# Fitting an antibody to an SCP2 domain

The surface this antibody Fv covers spans strands, loops and helices of an SCP2 domain-containing protein from Alphaproteobacteria, and mixes charged side chains with hydrophobic ones.

Target: MVDDILEELRNRSGDLRSLNASVRFLLGQEGEVIRVDGRASPISITREDGDSDCTIRISPENLQKLINGKLNPMLAFTMGKLKVEGSMGVAMKLAQLLDD

Starting Fv: VH: QVELVQSGAEVKKPGESLKISCKGSGYGFTTNWIGWVRQAPGKGLEWMGEINPKNSRIEYSPSFQGQVTISADKSISTAYLQWSSLKASDTAMYYCAREDGDAIVLYYWGQGTLVTVSS VL: DIALTQPASVSGSPGQSITISCTGTSSKGGAMIGVSWYQQHPGKAPKLMIYEVSNRPSGVSNRFSGSKSGNTASLTISGLQAEDEADYYCSSDPPFTFRTVFGGGTKLTVL

Co-folded model of the target and the binder:
């Protein structure tokens, strides 16, 4: 599951070029992490944990739905399908970049 | 079956220390956050905080920050709630609860540990 | 950050529908993020009845439904039964934190 999600997110890396910030996803099952560093060139998307501008708790299944456009980011947030800590501006930017 | 079994009831005096436990079974212990919830006699539920057992990241309620310590020992699948100096106002039922893998919500609950603090 | 206000008590007769409200207030005007509802019978641990505003966990009767409008969430119990007599708590999150908050609870009496 997490390796598939990582690959799907890497396939969206072109959409994330303008992020210019770091975001980590804390995946609820097994405590797994995916970290996106939009300051790196090329963008870094890894399973290594690290300090990030924005931290998002989300299930692997819901993250996959967000990446695939099957779940609206703002709806997911307001319903409580994910929780956000850190920069609100970074979270909003990421939502815009994934919402196509 | 997911099961959370808490340590037995405690009767303590003010100023004493205490560490109560919550042992998880029937799932991978480090896969979900474990929360602690307080309920004073005849009162409502109060969220105290949650711990991610895999990396020991902790979120505290502002009301309990600095008042208790939440910890976990993943080698024995156990979360803990600890006081360094109990007060009479700490008399309450304490529940541990686990999030579900598909939802970020306290889904599975332990049976509770009654802590009584009296002179 | 956010305080959740519930009525202290509600009552209904068997077979009726009742609604329990949960209203979020904050000095900074924060919204309720996510909503869960818990049922607690005397001497028992809480049981999750609704999460993510309106979802029911497996095994929870479809007589229980949840909704939210603005900063007020509602738990509706249709076809009220004696076993529904319990305390009910809402919970919700302040925005942009990993914290959560419970409401003060509502005692449901079935007459």
């Amino acid at each position: 599951m997490v390796d598939d999600i990582l690959e799907e997110l890497r396939n969206r890396s072109g959409d994330l070029r303008s992020l210019n910030a770091s975001v980590r996803f804390l995946l609820g099952q097994e405590g797994e992490v995916i970290r996106v560093d939009g300051r790196a060139s090329p963008i870094s998307i890894t399973r290594e944990d690290g300090d990030s501008d924005c931290t998002i708790r989300i299930s692997p299944e819901n993250l996959q739905k967000l990446i695939n456009g099957k779940l609206n980011p703002m709806l997911a947030f307001t319903m409580g399908k994910l929780k956000v800590e850190g920069s609100m501006g970074v979270a909003m930017k990421l939502a815009q970049l994934l919402d196509d | 079956q997911v099961e959370l079994v808490q340590s037995g009831a405690e009767v303590k005096k003010p100023g004493e220390s205490l560490k109560i436990s919550c042992k998880g079974s029937g799932y991978g212990f480090t896969t979900n956050w474990i929360g602690w919830v307080r309920q004073a006699p005849g009162k409502g539920l109060e969220w105290m905080g949650e711990i991610n057992p895999k990396n020991s990241r902790i979120e505290y309620s502002p009301s309990f920050q600095g008042q208790v310590t939440i910890s976990a020992d993943k080698s024995i699948s156990t979360a803990y709630l600890q006081w360094s100096s109990l007060k009479a106002s700490d008399t309450a039922m304490y529940y541990c609860a686990r999030e579900d893998g598909d939802a970020i919500v306290l889904y599975y609950w332990g049976q509770g540990t009654l802590v009584t603090v009296s002179s | 950050d956010i305080a959740l206000t519930q009525p202290a008590s509600v009552s209904g007769s068997p077979g009726q529908s009742i609604t329990i409200s949960c209203t979020g207030t904050s000095s900074k005007g924060g919204a309720m993020i996510g909503v869960s509802w818990y049922q607690q019978h005397p001497g028992k641990a809480p049981k999750l009845m609704i999460y993510e505003v309106s979802n029911r966990p497996s095994g929870v009767s479809n007589r229980f439904s949840g909704s939210k409008s603005g900063n007020t969430a509602s738990l509706t119990i249709s076809g009220l039964q004696a076993e529904d007599e319990a305390d009910y708590y809402c919970s919700s999150d302040p925005p942009f934190t990993f914290r959560t908050v419970f409401g003060g609870g509502t005692k449901l009496t079935v007459l």

All structures here are predicted, and every outcome is computed from their interfaces rather than measured. Each round compares a variant with the parent, the best design so far. Binder residues are marked VH or VL, and unmarked residues belong to the target. Numbering runs sequentially along each chain.

## Round 1

Problem: Should I expect VH I104L/VL I33V to boost binding?

Solution: Yes, a boost is predicted, and this variant becomes the parent. VH L104 still rests against L82 and K83, trading contact with R57 for a backbone hydrogen bond to K83. The smaller VL V33 keeps its contact with F77, and VH E99 gains a salt bridge to K83. Either replacement could be responsible.

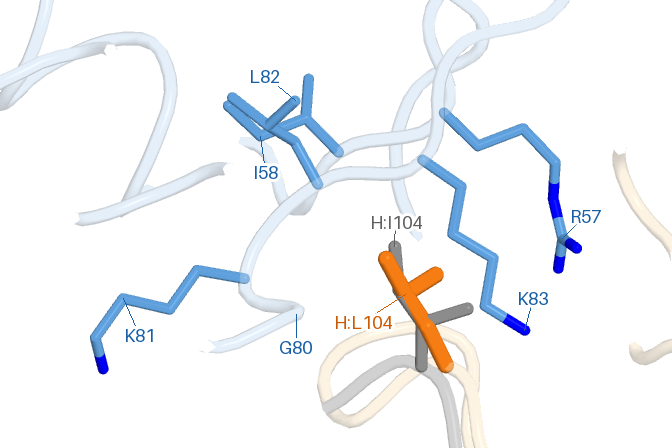
VH I104L beside R57, L82 and K83, with the old side chain gray, the new one orange and target residues blue. The close-ups each come from a single predicted structure, whose polar contacts are dashed; the discussion ignores those that don't recur across predictions.

## Round 2

Problem: Is VH K54Y/VL P94V a favourable change for binding?

Solution: Yes, it is predicted to be highly favourable, and both replacements are kept. VH Y54 retains the lysine's hydrogen bond to the E30 backbone and adds packing against E30 and G31, plausibly because a flat ring suits this loop. VL 94 makes no steady contact before or after, but could act indirectly: VL V33 gains packing with T78, and VL D93 with K83.

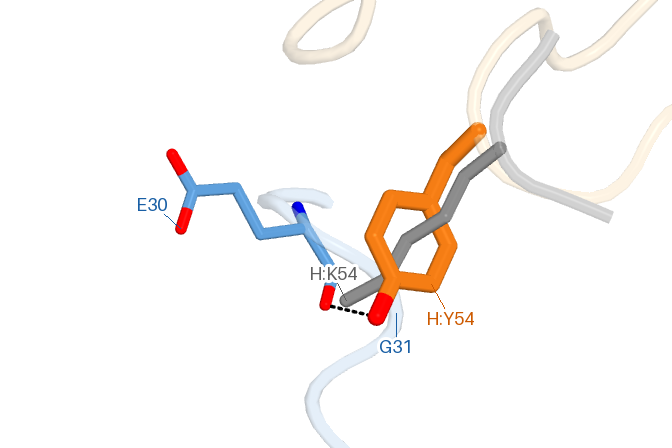
VH K54Y beside E30 and G31.

## Round 3

Problem: Does VH T31S/L104D improve binding?

Solution: No, predicted binding is far worse. In the parent, VH T31 only grazes the loop around Q29, whereas VH L104 nestles against L82, K83 and, once more, R57. Aspartate probably suits their nonpolar portions poorly despite the nearby positive charges, though the variant cannot be placed reliably.

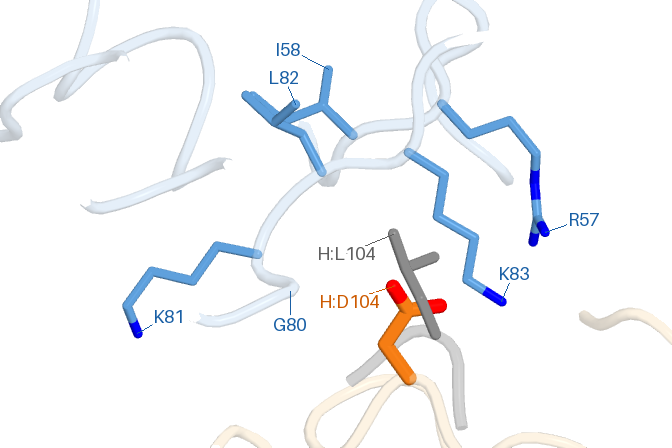
VH L104D overlaid on the parent's pose, near R57, L82 and K83.

## Round 4

Problem: After VL E52V/D93W, does the binder attach better?

Solution: No, it is expected to attach far less well. Two salt bridges disappear, VL E52 to K81 and VL D93 to K83. The valine touches M79 and K81, and the tryptophan covers F77 and L82 through V84, while VH L104 loses R57. The added hydrophobic contact apparently cannot make up for these losses.

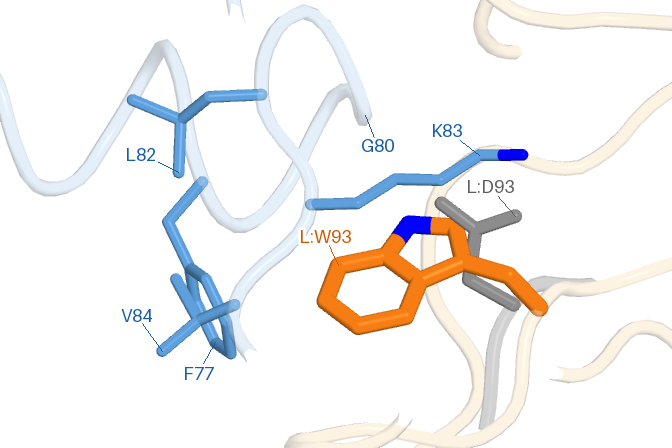
VL D93W among F77, L82, K83 and V84.

## Round 5

Problem: Would VH A103T/L104S hurt how the binder sticks?

Solution: Yes, it is predicted to hurt badly, leaving the binding arrangement uncertain. VH A103 has no steady target contact, so suspicion falls on VH 104, where a small polar serine is unlikely to reproduce leucine's packing.

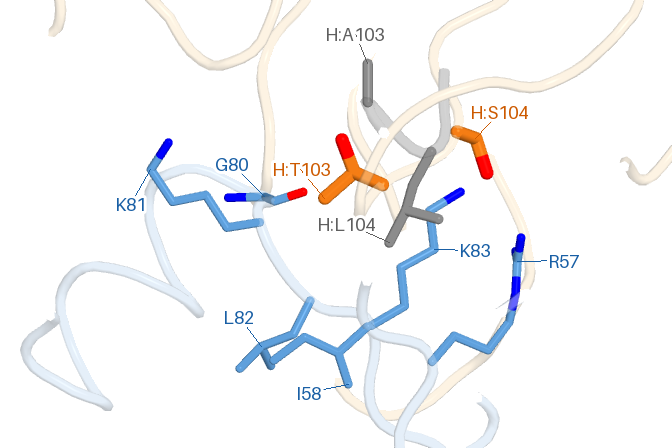
VH A103T/L104S overlaid on the parent's pose, near R57, L82 and K83.

## Round 6

Problem: How would VH E99D/VL D93N change the interaction?

Solution: It is predicted to weaken it greatly. In the parent, VH E99 forms salt bridges with R57 and K83, and VL D93 pairs with K83. Shortening one acid and neutralising the other may disrupt this network, but there is no dependable model of the variant to check.

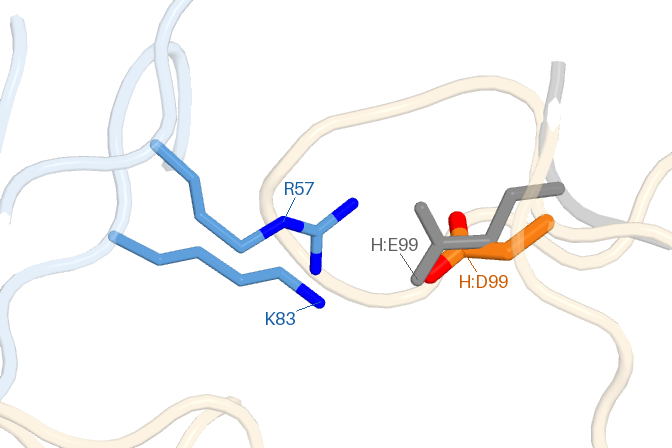
VH E99D overlaid on the parent's pose, near R57 and K83.

## Round 7

Problem: Should I expect a boost from VL G34N/F98I?

Solution: No, expect a steep decline, with no clear placement on the target. The parent's VL G34 makes a backbone hydrogen bond with T78, and VL F98 spans T55, R57 and K83 through E85. Asparagine may crowd the backbone pairing, and isoleucine may cover the strands less well than a ring.

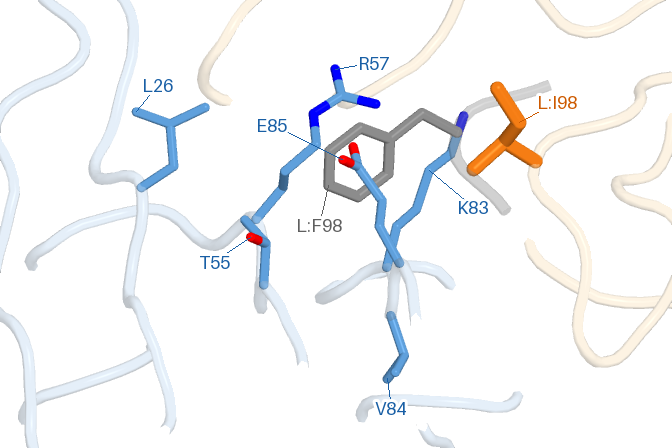
VL F98I near T55, R57, K83, V84 and E85.

## Round 8

Problem: Could you say whether VH D102G/VL E52L favours binding?

Solution: It is predicted to be very unfavourable, and the variant's contacts are uncertain. VH D102 merely brushes S59, although glycine could loosen its loop. Leucine at VL 52, like valine earlier, cannot form the salt bridge with K81.

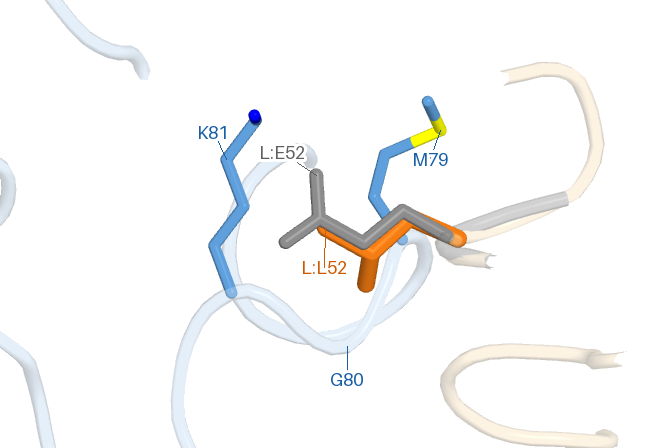
VL E52L overlaid on the parent's pose, near M79, G80 and K81.

## Round 9

Problem: Does VH E59L/VL F96M improve binding?

Solution: No, computed binding is much worse. Leucine removes the like-charge encounter between VH E59 and E85 but hardly touches the target. VL M96 meets F77, V84 and M88, just as phenylalanine does. The contacts leave the decline unexplained, though a rigid ring may fill this hydrophobic patch better.

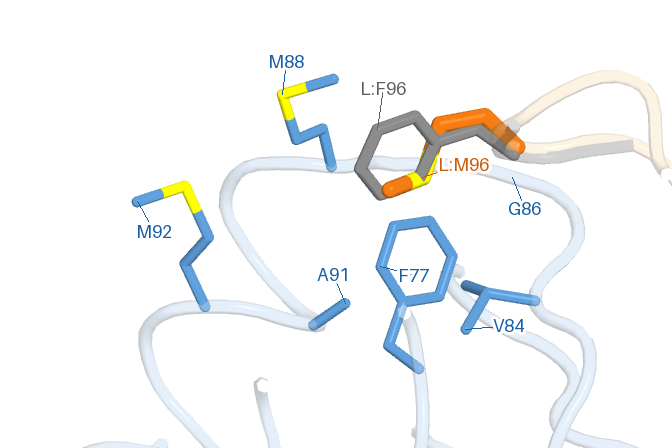
VL F96M among F77, V84 and M88.

## Round 10

Problem: With VH T31N/VL V33I, does the binder attach better than before?

Solution: No, modelled attachment is far poorer. VH 31 still skims G28 through E30, and VL 33 still leans on F77 and T78. Both side chains grow a little, but the contacts reveal no cause.

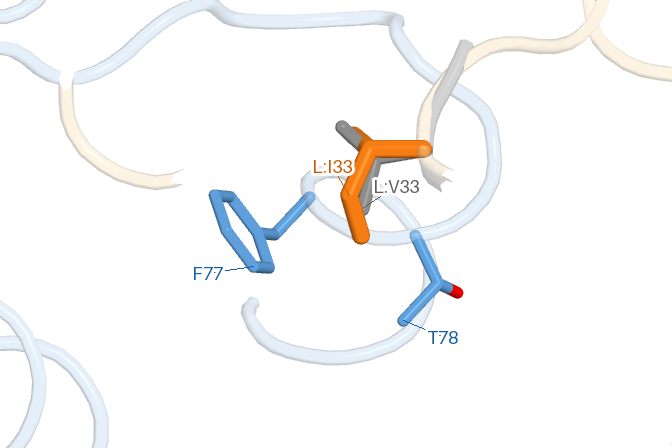
VL V33I beside F77 and T78.

## Round 11

Problem: Would VH F29S/VL T100K hurt binding?

Solution: No, it is predicted to help, and this variant becomes the parent. VH 29 has no steady target contact either way, and VL K100 puts a positive charge near K83, which threonine only grazes. Elsewhere, Q29 gains packing from VH N32 and backbone-mediated hydrogen bonds with VH W33 and VH N52. A shift in the VH loops may thus outweigh two losses: VH Y54 against G31, and the VH E99 salt bridge to K83.

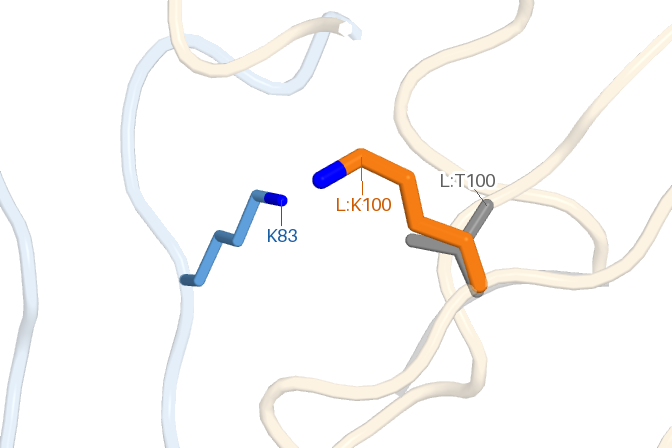
VL T100K beside K83.

## Round 12

Problem: How would VH D102T/VL G34F affect the interaction?

Solution: It is expected to weaken it sharply, and no reliable complex emerges. VH D102 rests on S59 near the like-charged E61, so removing its charge looks harmless. The likelier trouble is a bulky ring at VL 34, where glycine lets the backbone approach T78.

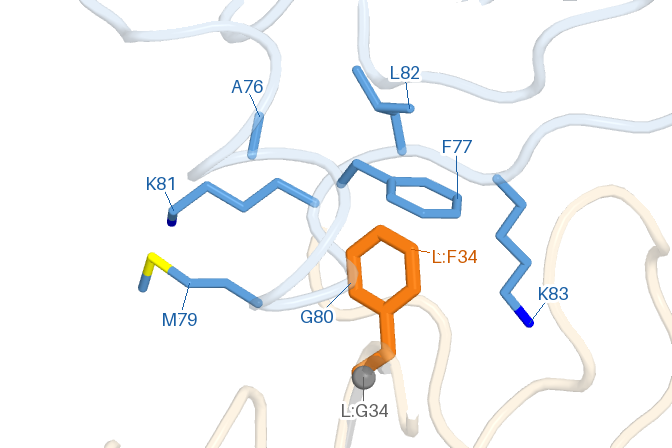
VL G34F overlaid on the parent's pose, near F77, M79 and G80.

## Round 13

Problem: Should I expect VH E99Q/VL E52R to boost binding?

Solution: No, expect a large decline. VH Q99 loses the glutamate's salt bridge to R57 and hydrogen bond to Q29, and three other VH residues lose their bonds to Q29 too. VL R52 lies against G80 and K81 but cannot pair with the lysine's charge. A new bridge from VH E50 to R57 appears insufficient to compensate.

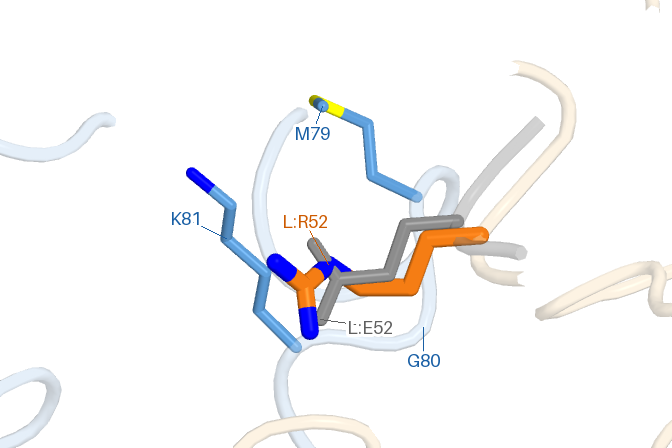
VL E52R beside M79, G80 and K81.

## Round 14

Problem: Is VH Y54G/VL K100W a favourable change?

Solution: No, it is predicted to be unfavourable. Glycine gives up the tyrosine's packing on E30, while tryptophan removes the charge near K83 but scarcely touches it. VH N32, VH W33 and VH N52 lose their Q29 contacts, which new ones with E30, G31 and R57 seemingly fail to offset.

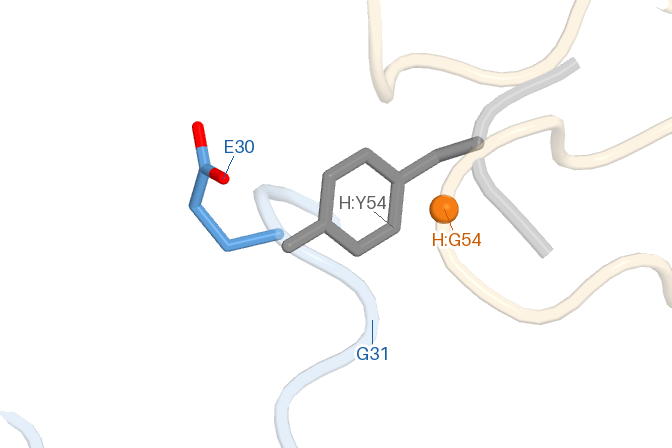
VH Y54G beside E30 and G31.

## Round 15

Problem: Does VH L104N/VL F96Y improve binding?

Solution: No, predicted binding is far worse, with no trustworthy placement. Both replacements add polarity at packing positions: VH L104 against R57, L82 and K83, and VL F96 against F77, V84 and M88. Burying either the amide or the hydroxyl may be costly.

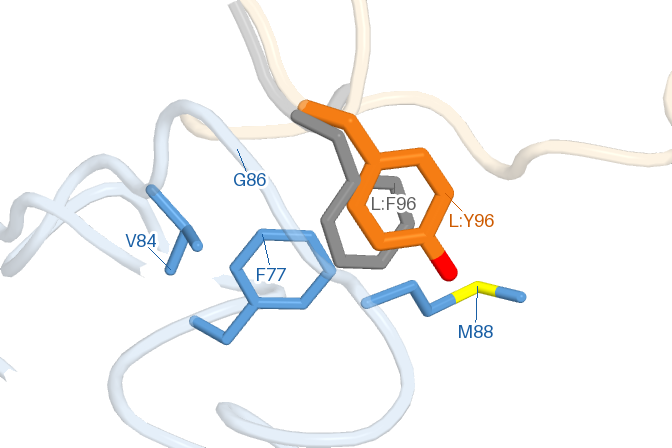
VL F96Y overlaid on the parent's pose, near F77, V84 and M88.

## What the target wants

The best design is the round 11 variant, predicted to bind far better than the start. It carries VH F29S/K54Y/I104L and VL I33V/P94V/T100K.

Final Fv: VH: QVELVQSGAEVKKPGESLKISCKGSGYGSTTNWIGWVRQAPGKGLEWMGEINPYNSRIEYSPSFQGQVTISADKSISTAYLQWSSLKASDTAMYYCAREDGDALVLYYWGQGTLVTVSS VL: DIALTQPASVSGSPGQSITISCTGTSSKGGAMVGVSWYQQHPGKAPKLMIYEVSNRPSGVSNRFSGSKSGNTASLTISGLQAEDEADYYCSSDVPFTFRKVFGGGTKLTVL

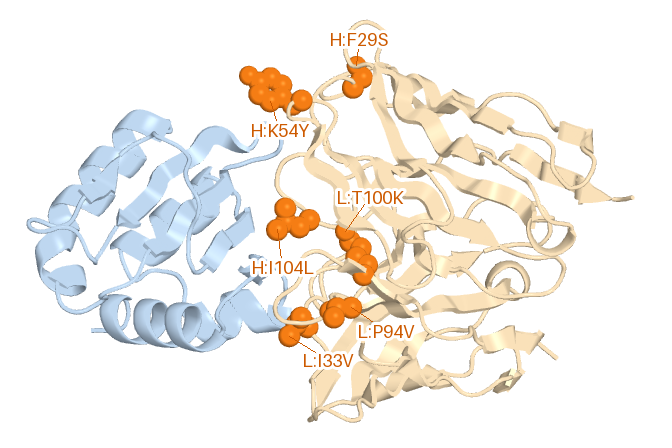
The final complex, with the target pale blue, the binder pale orange and side chains that differ from the start as orange spheres.

Because replacements come in pairs, preferences at single positions are inferences. The predictions favour acids facing the target's basic residues: VH E99 at R57, VL E52 at K81 and VL D93 at K83. Alongside them, they favour leucine at VH 104, phenylalanine at VL 96 on the hydrophobic patch, and phenylalanine at VL 98 across the strands.

Near F77 and T78, the preferred residues are small, valine at VL 33 and glycine at VL 34. The loop holding Q29 and E30 seems best served by hydrogen bonds from the VH loops and a tyrosine at VH 54. The predictions argue against trading salt bridges for bulk, making the packing positions polar, or crowding the backbone contact with T78.